The target was GlcE, the FAD-binding subunit of glycolate dehydrogenase from Rhodobacterales.

Target sequence: MSILARRNPNFAAWQTETAQTICDSGPFVPRGGATSMLGLAQGTALPAHGEAWDYDPAALTLTVAAGVPVAQVDEMLRQEKQRLAFEPPAFGALLGRTGVPTIGGVIAGNLSGPRRVGVGACRDFCLGVGIIDGRGRIIKNGGRVMKNVTGLDLVKLMAGSHGALGLITDVSLKVQPIPEVSATLVVEGLTDPQAVAALSRALGTPFDVTGAAHLREAQDGTPARTLVRLEGFESSVAYRMSALQAALAGFGDSGVEWDETANRDIWANIKDVARFHSVAGDVWRVAVKPSDAPALVEAVQPLDAIYDWGGGRVWMLTDEGTDPRPHIGAGHATLVRASDETKRALGVFHPEHTIVAKLSDGLRQKFDPDQKFNRGMMR

Starting minibinder: MEFKTKEEVIEALRKNFKKYGRLSEKNKKKAIEEISELYDAGYRGQELKERLVDMITFYYLED

The two are predicted to dock like this:
């Protein structure tokens, strides 16, 4: 029994009632704000409980019902000068959706922002997860909790599952203090290959880079910007920033953005892909080896691109129906924003190796044999 | 945690199977063959780690 079920009778009652609903009906689409759902799925919306949590600021630990809005989590943490270190993206505006992102949707998508280069992904901060599977079983943290599975790592299994294995009901998270200072090194005017080389150089330093991104020259004439974030105590960041500027001097002159609001806006806009909000075109999220990213962008010729994670995550804005996948050797591309027609024609998720498809299908058969969740989304 | 060779990932599987000991020899051989094929197909880093978790889970649920 999770701590939320022990301490919140309404949460416990909700779990039991929802498990019974899953047994009796379907198919369902697990629903936070529907702001991060990428695939096409059949089913009735099934919201998660959104009014239960257990926050221990001194232990840097939060257990939270999956339906709690991310904005509410952020505010709870901020009042204690803490944060979600993995910077979960919010895709509502990118996708033209008005729903509110929830923490369950974040875990289901393993949604991780620019700080991933320094601190790790969403899954690396997840201490535990509770689910209700397609058989109506209430399962916590896997392993010896489930009769049939010994050594199961439910967190690693569920993070990034896109809700296909069950309804996430609650999550336990490690959180972090907000640093005293956040500052961003800026080099202007670099080409994509130069920028990725500079980001690679920056990530190779011992200065604990927490963001590494490149924005191409904008249509309004704003020059290309190569961006490297450092965070920490003021004196440490001042020293590390000076040393980082020296390490990158070969790429050209650099400036440093010290203003708190400007820094917050820079990285929030990268996190949420704001450059493509309300801009016509398909949006692709590409994972490749950073050194391969510039050549891939050159081959695809997108309308625009954003390099995140030092070049390991590339957001591409393309004409409708352009498919970057033929140019990708090792890596994958997900069609994040497009018409339903284009999504059906190209497929939302990158084609899987036959062994990977076997594993995903087999796991789904074990947890959700009747395809109660997100039917049709993955296959 | 990062696997630098195919042999390292196969050894990780063998250690897992030895620790828990419930899989049939047929399924152990299948798992080793399949993770080796994914490695040869270019699966590396975090993606390979995720497929390893999926594969371990799949075969334990199979038996």
């Amino acid at each position: 029994m999770s701590i939320l079920a022990r301490r919140n009778p309404n949460f416990a009652a909700w779990q039991t009632e929802t498990a019974q609903t899953i047994c009796d009906s379907g198919p369902f689409v697990p629903r936070g704000g529907a702001t991060s759902m990428l695939g096409l799925a059949q089913g009735t919306a099934l919201p998660a409980h959104g009014e239960a949590w257990d926050y221990d600021p001194a232990a840097l630990t939060l257990t939270v019902a999956a339906g709690v809005p991310v904005a509410q989590v952020d505010e709870m943490l901020r009042q204690e000068k803490q944060r979600l270190a993995f910077e979960p993206p919010a895709f509502g505006a990118l996708l033209g959706r008005t729903g509110v992102p929830t923490i369950g949707g974040v875990i289901a998508g393993n949604l991780s922002g620019p700080r991933r280069v320094g601190v790790g992904a969403c899954r690396d901060f997840c201490l535990g997860v509770g689910i209700i599977d397609g058989r109506g079983r209430i399962i916590k943290n896997g392993g010896r909790v489930m009769k049939n599975v010994t050594g199961l790592d439910l967190v690693k299994l569920m993070a990034g599952s896109h809700g296909a294995l069950g309804l996430i009901t609650d999550v336990s998270l490690k959180v972090q203090p907000i640093p005293e200072v956040s500052a961003t090194l800026v080099v202007e005017g670099l080409t994509d290959p130069q920028a990725v080389a500079a980001l690679s150089r920056a990530l190779g330093t011992p200065f604990d880079v927490t963001g590494a991104a490149h924005l191409r020259e904008a249509q309004d004439g704003t020059p290309a910007r190569t961006l490297v974030r450092l965070e920490g105590f003021e004196s440490s960041v001042a020293y590390r920033m000076s040393a980082l500027q020296a390490a990158l001097a070969g790429f050209g002159d650099s400036g440093v953005e010290w203003d708190e609001t400007a820094n917050r806006d820079i990285w929030a806009n990268i996190k949420d892909v704001a450059r493509f909000h309300s801009v016509a075109g398909d949006v692709w999220r590409v994972a490749v080896k950073p050194s391969d990213a510039p050549a891939l962008v050159e081959a695809v010729q997108p309308l625009d691109a954003i390099y995140d994670w030092g070049g390991g995550r590339v957001w591409m804005l393309t004409d409708e129906g352009t498919d970057p996948r033929p140019h990708i050797g090792a890596g994958h591309a997900t069609l994040v924003r497009a018409s339903d027609e284009t999504k059906r024609a190209l497929g939302v998720f990158h084609p899987e190796h036959t062994i990977v498809a076997k594993l995903s299908d087999g796991l789904r058969q074990k947890f959700d044999p009747d395809q109660k969740f997100n039917r049709g989304m993955m296959r | 945690m990062e696997f630098k060779t195919k042999e390292e990932v196969i050894e990780a599987l063998r250690k897992n199977f030895k620790k828990y000991g419930r899989l049939s020899e047929k399924n152990k051989k299948k798992a080793i063959e399949e993770i080796s094929e994914l490695y040869d197909a270019g699966y590396r880093g975090q993606e390979l780690k995720e497929r390893l978790v999926d594969m371990i889970t799949f075969y334990y649920l199979e038996d």

All structures and binding effects described here were computed by a prediction model, and none was measured experimentally.

## Variant 1

Following p.Ala12Ser, p.Glu50Gln, p.Phe58Tyr and p.Glu62Gln, the binder was predicted to bind more weakly than its parent, the starting design. It took a different pose. In binder helix 3, position 50 lost its salt bridge to target Arg123, position 58 moved from the target's Lys358–Gly362 stretch to Val288, Lys289, Ala330 and Gly331, and Gln62 hydrogen-bonded to target His332. No single substitution could be blamed, and the parent was kept.

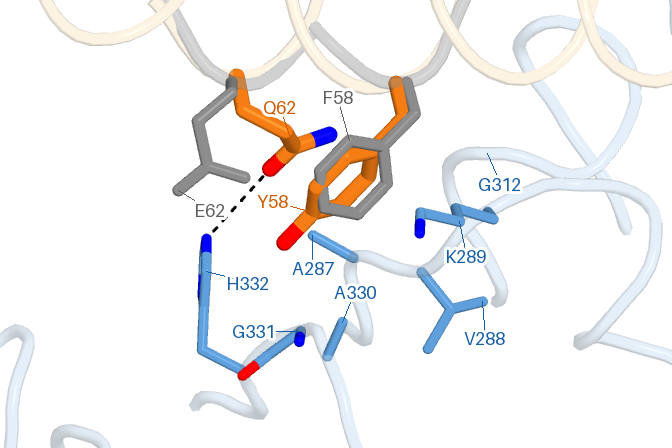
Substitutions p.Phe58Tyr and p.Glu62Gln (old side chains gray, new orange) near target Val288, Gly331 and His332 (blue), with the old binder laid onto the new pose. Each close-up shows one of several predicted models, with close polar atoms joined by dashes; the text follows the consensus of the predictions, so the two can differ.

## Variant 2

When it came to p.Thr57Tyr, predicted binding got better. In helix 3, threonine had rested against target Leu152, Leu157 and Leu363. Tyrosine lay against target Leu152, Asp153 and Leu157 and hydrogen-bonded to the backbone of Leu152, Asp153 and Leu154. Its ring probably suited the leucines while carrying a hydroxyl out to the main chain, outweighing a lost hydrogen bond between the binder's Leu61 backbone and target Lys366. This variant became the parent.

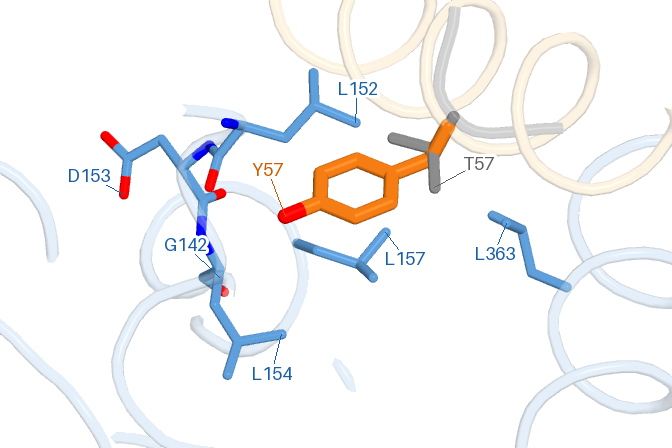
Substitution p.Thr57Tyr with target Leu152, Asp153, Leu154 and Leu157.

## Variant 3

Modelled engagement of the target by the p.Phe58Tyr variant persisted essentially unchanged. Either ring lay against target Lys358, Leu359 and Gly362, though only phenylalanine reached Leu363. The added hydroxyl found no hydrogen-bond partner on the target. The parent stayed.

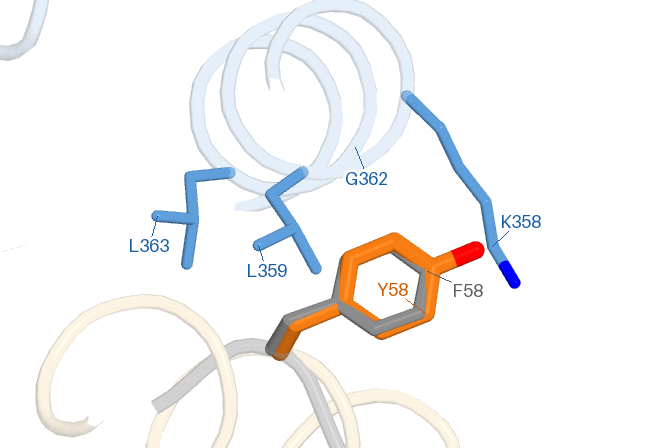
Substitution p.Phe58Tyr with target Lys358, Leu359, Gly362 and Leu363.

## Variant 4

Per the model, p.Leu61Phe probably impaired recognition of the target. Near the end of helix 3, leucine had touched target Met146, Lys366 and Phe367. Phenylalanine kept these and added Val145 and Leu363, so the contacts did not explain the decline. The substitution was not adopted.

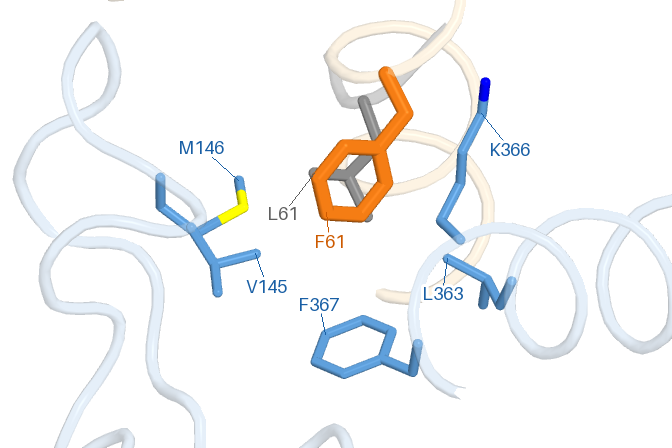
Substitution p.Leu61Phe with target Val145, Met146, Lys366 and Phe367.

## Variant 5

Following p.Glu37Arg, p.Asp54Phe, p.Met55Phe and p.Tyr57Ile, the binder was predicted to bind far more weakly. It could not be placed reliably, leaving its contacts unknown. Isoleucine lacked the hydroxyl of binder Tyr57, and the new rings at 54 and 55 may have crowded target Leu359, but neither effect was isolated. The parent was retained.

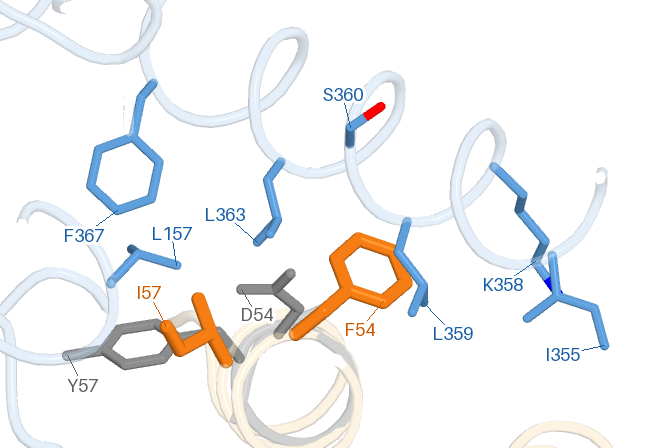
Substitutions p.Tyr57Ile and p.Asp54Phe, laid onto the parent's pose, near target Leu157, Leu359 and Leu363.

## Variant 6

With p.Glu8Gln, p.Val53Ser and p.Asp54Met, computed binding stayed about where it was. Binder position 8 had no lasting target contact either way. Ser53 only grazed target Lys156, against which valine had packed, while Met54 kept aspartate's contacts with target Leu359 and Leu363 and added Ser360. A better hydrophobic match at 54 may have offset lost packing at 53. None was carried forward from here.

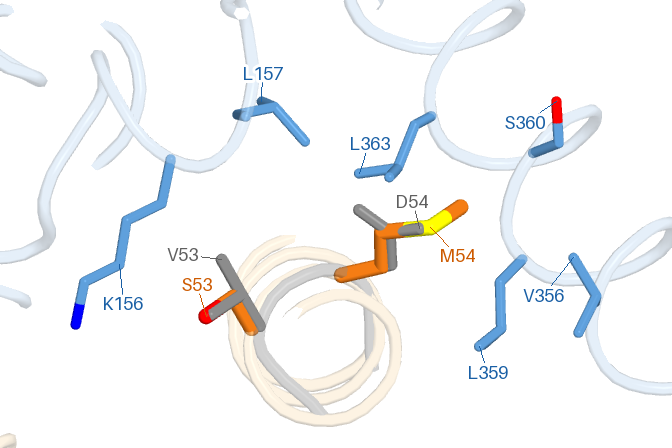
Substitutions p.Asp54Met and p.Val53Ser with target Lys156, Leu359, Ser360 and Leu363.

## Variant 7

Predicted engagement by the variant carrying p.Glu37Trp, p.Ala41Tyr, p.Tyr59Glu and p.Tyr60Leu waned sharply, and no dependable pose emerged. In the parent, Tyr59 had hydrogen-bonded to target Lys358, and Tyr60 had covered target Met146 and Val149. Losing those tyrosines, or placing bulky helix 2 residues beside target His353, could have been responsible. The variant was dropped.

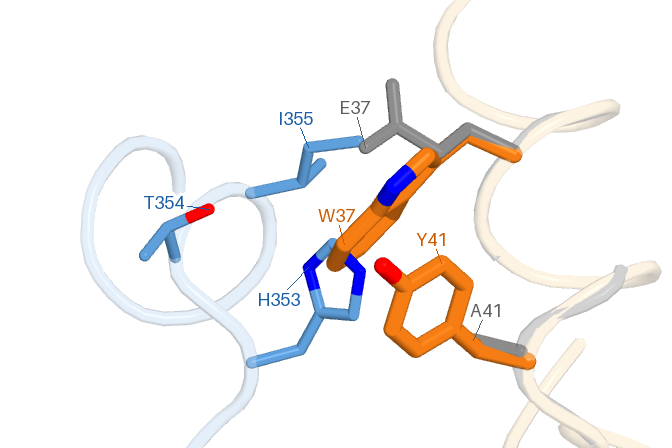
Substitutions p.Ala41Tyr and p.Glu37Trp, laid onto the parent's pose, near target His353, Thr354 and Ile355.

## Variant 8

Per the model, p.Lys15Ala, p.Lys30Glu, p.Glu37Lys and p.Gln46Ile together probably impaired recognition severely. The pose changed: binder position 37 left target His353 and Ile355, and position 46 moved from the fringe of target Arg116 and Arg123 to that of Arg201. Removing binder Lys30 from beside target Lys358 should have eased repulsion, but any benefit was apparently overwhelmed. The parent stayed.

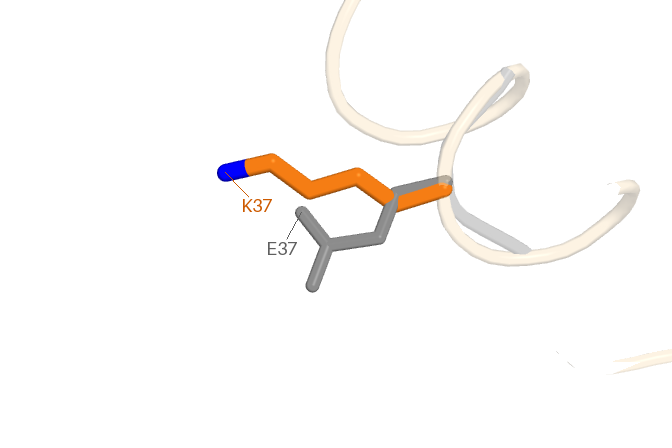
Substitution p.Glu37Lys, with the old binder laid onto the new pose and no target residue close enough to draw.

## Variant 9

Following p.Arg22Tyr, p.Gln46Glu, p.Tyr59Asp and p.Leu61Val, the binder was expected to bind much more weakly. Its placement was too uncertain to assign contacts. Shorter side chains at binder positions 59 and 61 may have fallen short of target Lys358 and of the Met146 and Phe367 patch, respectively, though the cause was unresolved. The parent was kept.

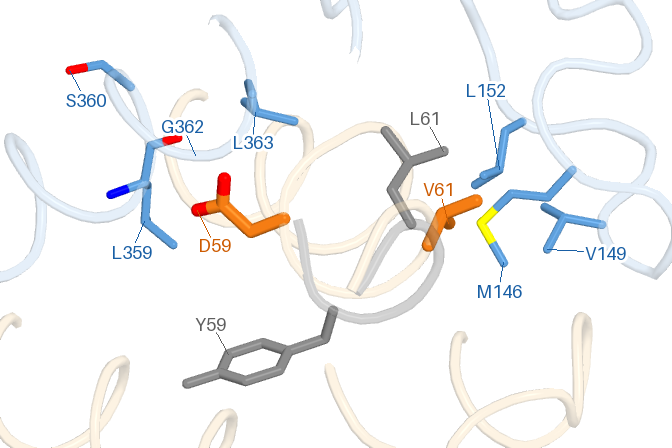
Substitutions p.Leu61Val and p.Tyr59Asp, laid onto the parent's pose, near target Met146, Leu359 and Leu363.

## Variant 10

When it came to p.Gln46Asp, p.Glu47His, p.Glu50His and p.Phe58Tyr, modelled binding got better. Early in helix 3, Asp46 turned a glancing contact with target Arg116 into a salt bridge. Binder His47 settled against target His332, which glutamate had only brushed, and hydrogen-bonded to Glu352. Binder His50 traded the salt bridge with target Arg123 for a hydrogen bond to the Ala159 backbone and contact with Gly160.

Elsewhere, binder Glu2, Gly42 and Tyr43 gained polar contacts with target Arg116, Gly331 and Glu352, respectively, while Tyr57 lost its bond to target Asp153. Since p.Phe58Tyr alone had been neutral, the gain more likely involved the other substitutions. All four entered the new parent.

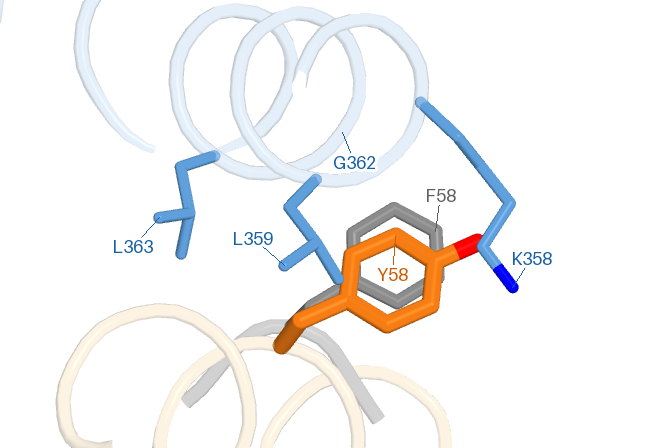
Substitution p.Phe58Tyr beside target Lys358, Leu359, Gly362 and Leu363.

## Variant 11

Computed engagement by the variant carrying p.Glu2Asp, p.Asp54Met and p.Leu61Phe intensified. Asp2, in the binder's opening loop, preserved the salt bridge to target Arg116. Met54 replaced a charge beside target Leu359 and Leu363 with a flexible nonpolar chain that also reached Ser360. Where this parent's Leu61 had touched only target Lys366, Phe61 added Val145, Met146, Leu363 and Phe367. Binder His50 switched its hydrogen bond to the target's Leu157 backbone, and His47 lost its bond to target Glu352.

Because p.Leu61Phe had been unfavorable alone and p.Asp54Met had belonged to a neutral set, their value may have depended on the surrounding sequence. This variant became the parent.

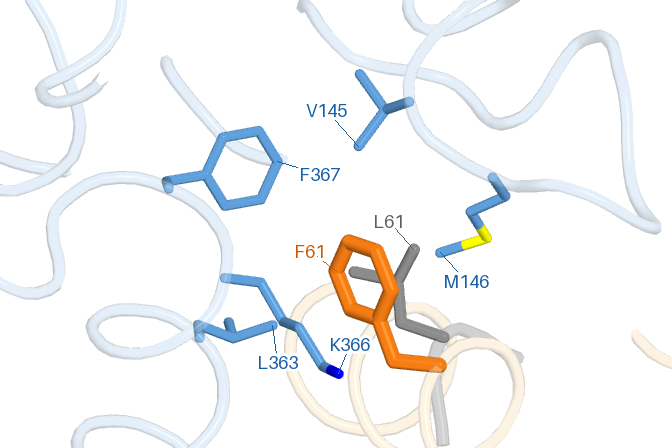
Substitution p.Leu61Phe beside target Val145, Met146, Leu363 and Phe367.

## Variant 12

Per the model, p.Leu38Ala probably impaired recognition. Leucine in helix 2 had nestled against target His353, Ile355 and Val356, whereas alanine scarcely reached Val356. Binder Glu37 also lost target His353, although Ala41 gained it. A methyl group seemed too small for this largely hydrophobic patch, and the parent was retained.

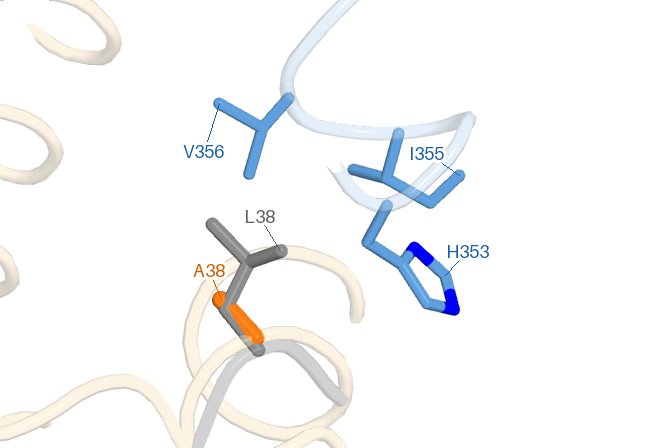
Substitution p.Leu38Ala with target His353, Ile355 and Val356.

## Variant 13

Following p.Lys49His, the binder was predicted to bind about as strongly as before. This helix 3 position still touched target Arg123 but no longer held a like charge near Arg116. Binder Asp46 gained a salt bridge to target Arg123, and His47 regained its bond to target Glu352. These favorable-looking contacts left the neutral result unexplained. The parent stayed.

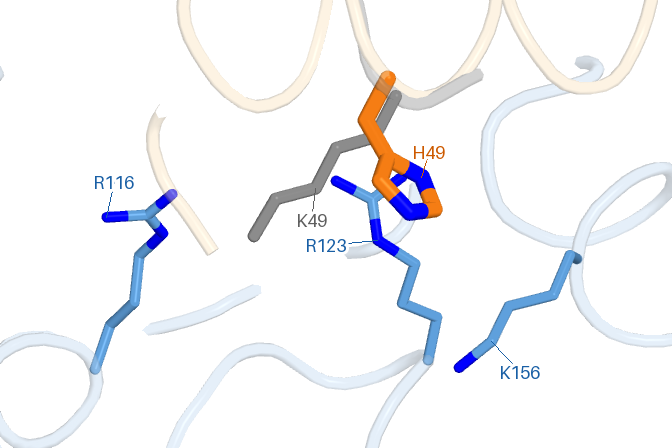
Substitution p.Lys49His with target Arg116, Arg123 and Lys156.

## Variant 14

With p.Glu37Thr, predicted binding stayed roughly where it was. Threonine in helix 2 maintained the packing against target His353 and Ile355 without glutamate's hydrogen bond to His353, suggesting that this bond added little. The parent was kept.

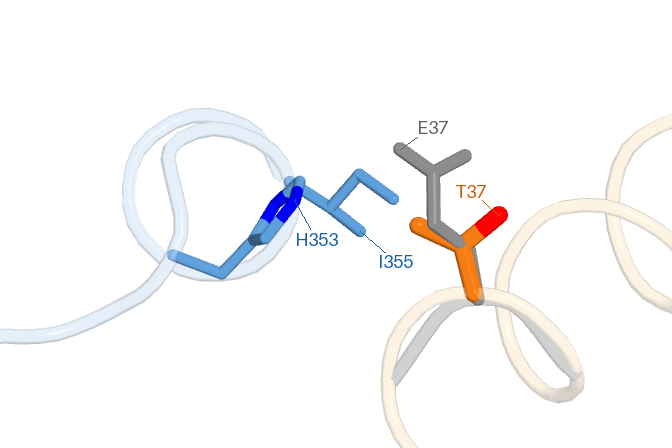
Substitution p.Glu37Thr with target His353 and Ile355.

## Variant 15

Modelled engagement by the p.Tyr20His variant persisted with little change. Like tyrosine, histidine in helix 1 lay on target Gly151 and Leu152, and it added hydrogen bonds to the Thr150 and Gly151 backbone. Binder Tyr57 meanwhile lost its bond to target Leu152, perhaps cancelling the gain. The substitution was not adopted.

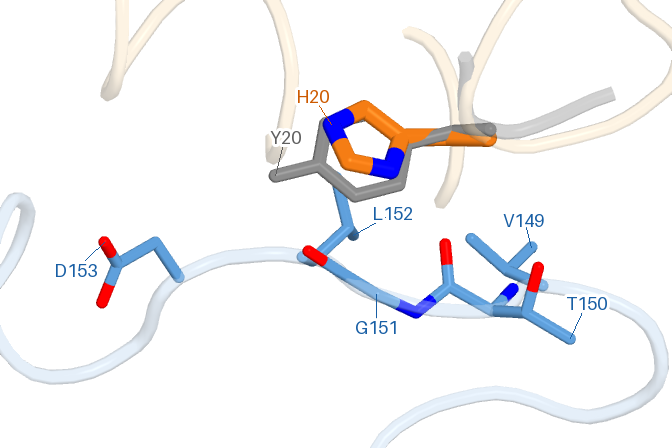
Substitution p.Tyr20His with target Thr150, Gly151 and Leu152.

## Variant 16

Per the model, p.Lys49Thr, p.Met54Val, p.Met55Tyr and p.Tyr57Leu together probably impaired recognition greatly. The pose shifted, and binder position 49 lost target Arg123. Val54 moved to target Lys156 and Leu157, while Tyr55 took over Ser360 and Leu363, former target partners of Met54. Binder Leu57 merely skimmed target Leu152, without tyrosine's broad packing or hydrogen bonds. That fitted an anchoring role for Tyr57 but did not isolate it. The parent stayed.

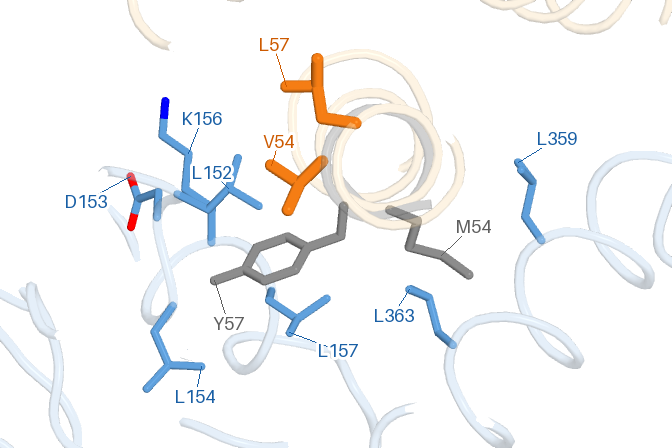
Substitutions p.Tyr57Leu and p.Met54Val with target Leu152, Lys156, Leu157 and Leu363.

## Final design

The best design was variant 11, predicted to bind far better than the start, with a confidently modelled interface. It carried p.Glu2Asp, p.Gln46Asp, p.Glu47His, p.Glu50His, p.Asp54Met, p.Thr57Tyr, p.Phe58Tyr and p.Leu61Phe.

Final sequence: MDFKTKEEVIEALRKNFKKYGRLSEKNKKKAIEEISELYDAGYRGDHLKHRLVMMIYYYYFED

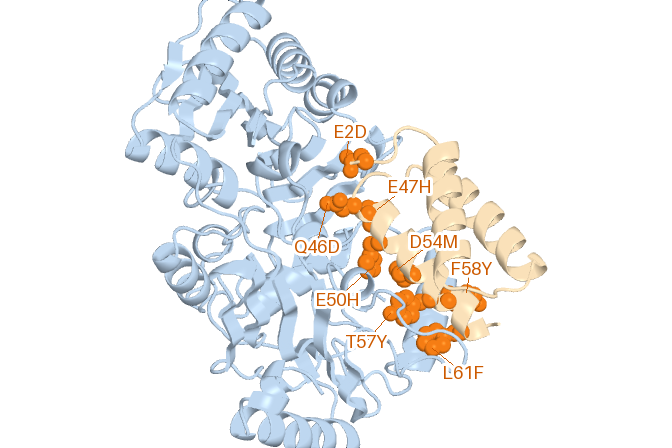
The whole final complex, target pale blue and binder pale orange, with side chains that differ from the start as orange spheres.

## What the predictions favored

The predictions favored a binder whose helix 3 covered the hydrophobic surface around target Leu152, Leu157, Leu359 and Leu363. The clearest preferences were binder Tyr57, combining ring packing with hydrogen bonds to the target backbone, and a sizeable nonpolar side chain at 38 in helix 2, against target Ile355 and Val356.

Other binder features were supported only in combination: acids at 2 and 46 facing target Arg116, histidines at 47 and 50, and Met54 with Phe61. The binder tolerated tyrosine or histidine at 20, glutamate or threonine at 37, lysine or histidine at 49, and phenylalanine or tyrosine at 58.

The predictions argued against trimming binder Leu38 to alanine or introducing Phe61 without its accompanying changes. Every set that removed binder Tyr57 or Tyr59, or put a basic or bulky aromatic residue at 37, fared far worse, although none of those substitutions was tested alone.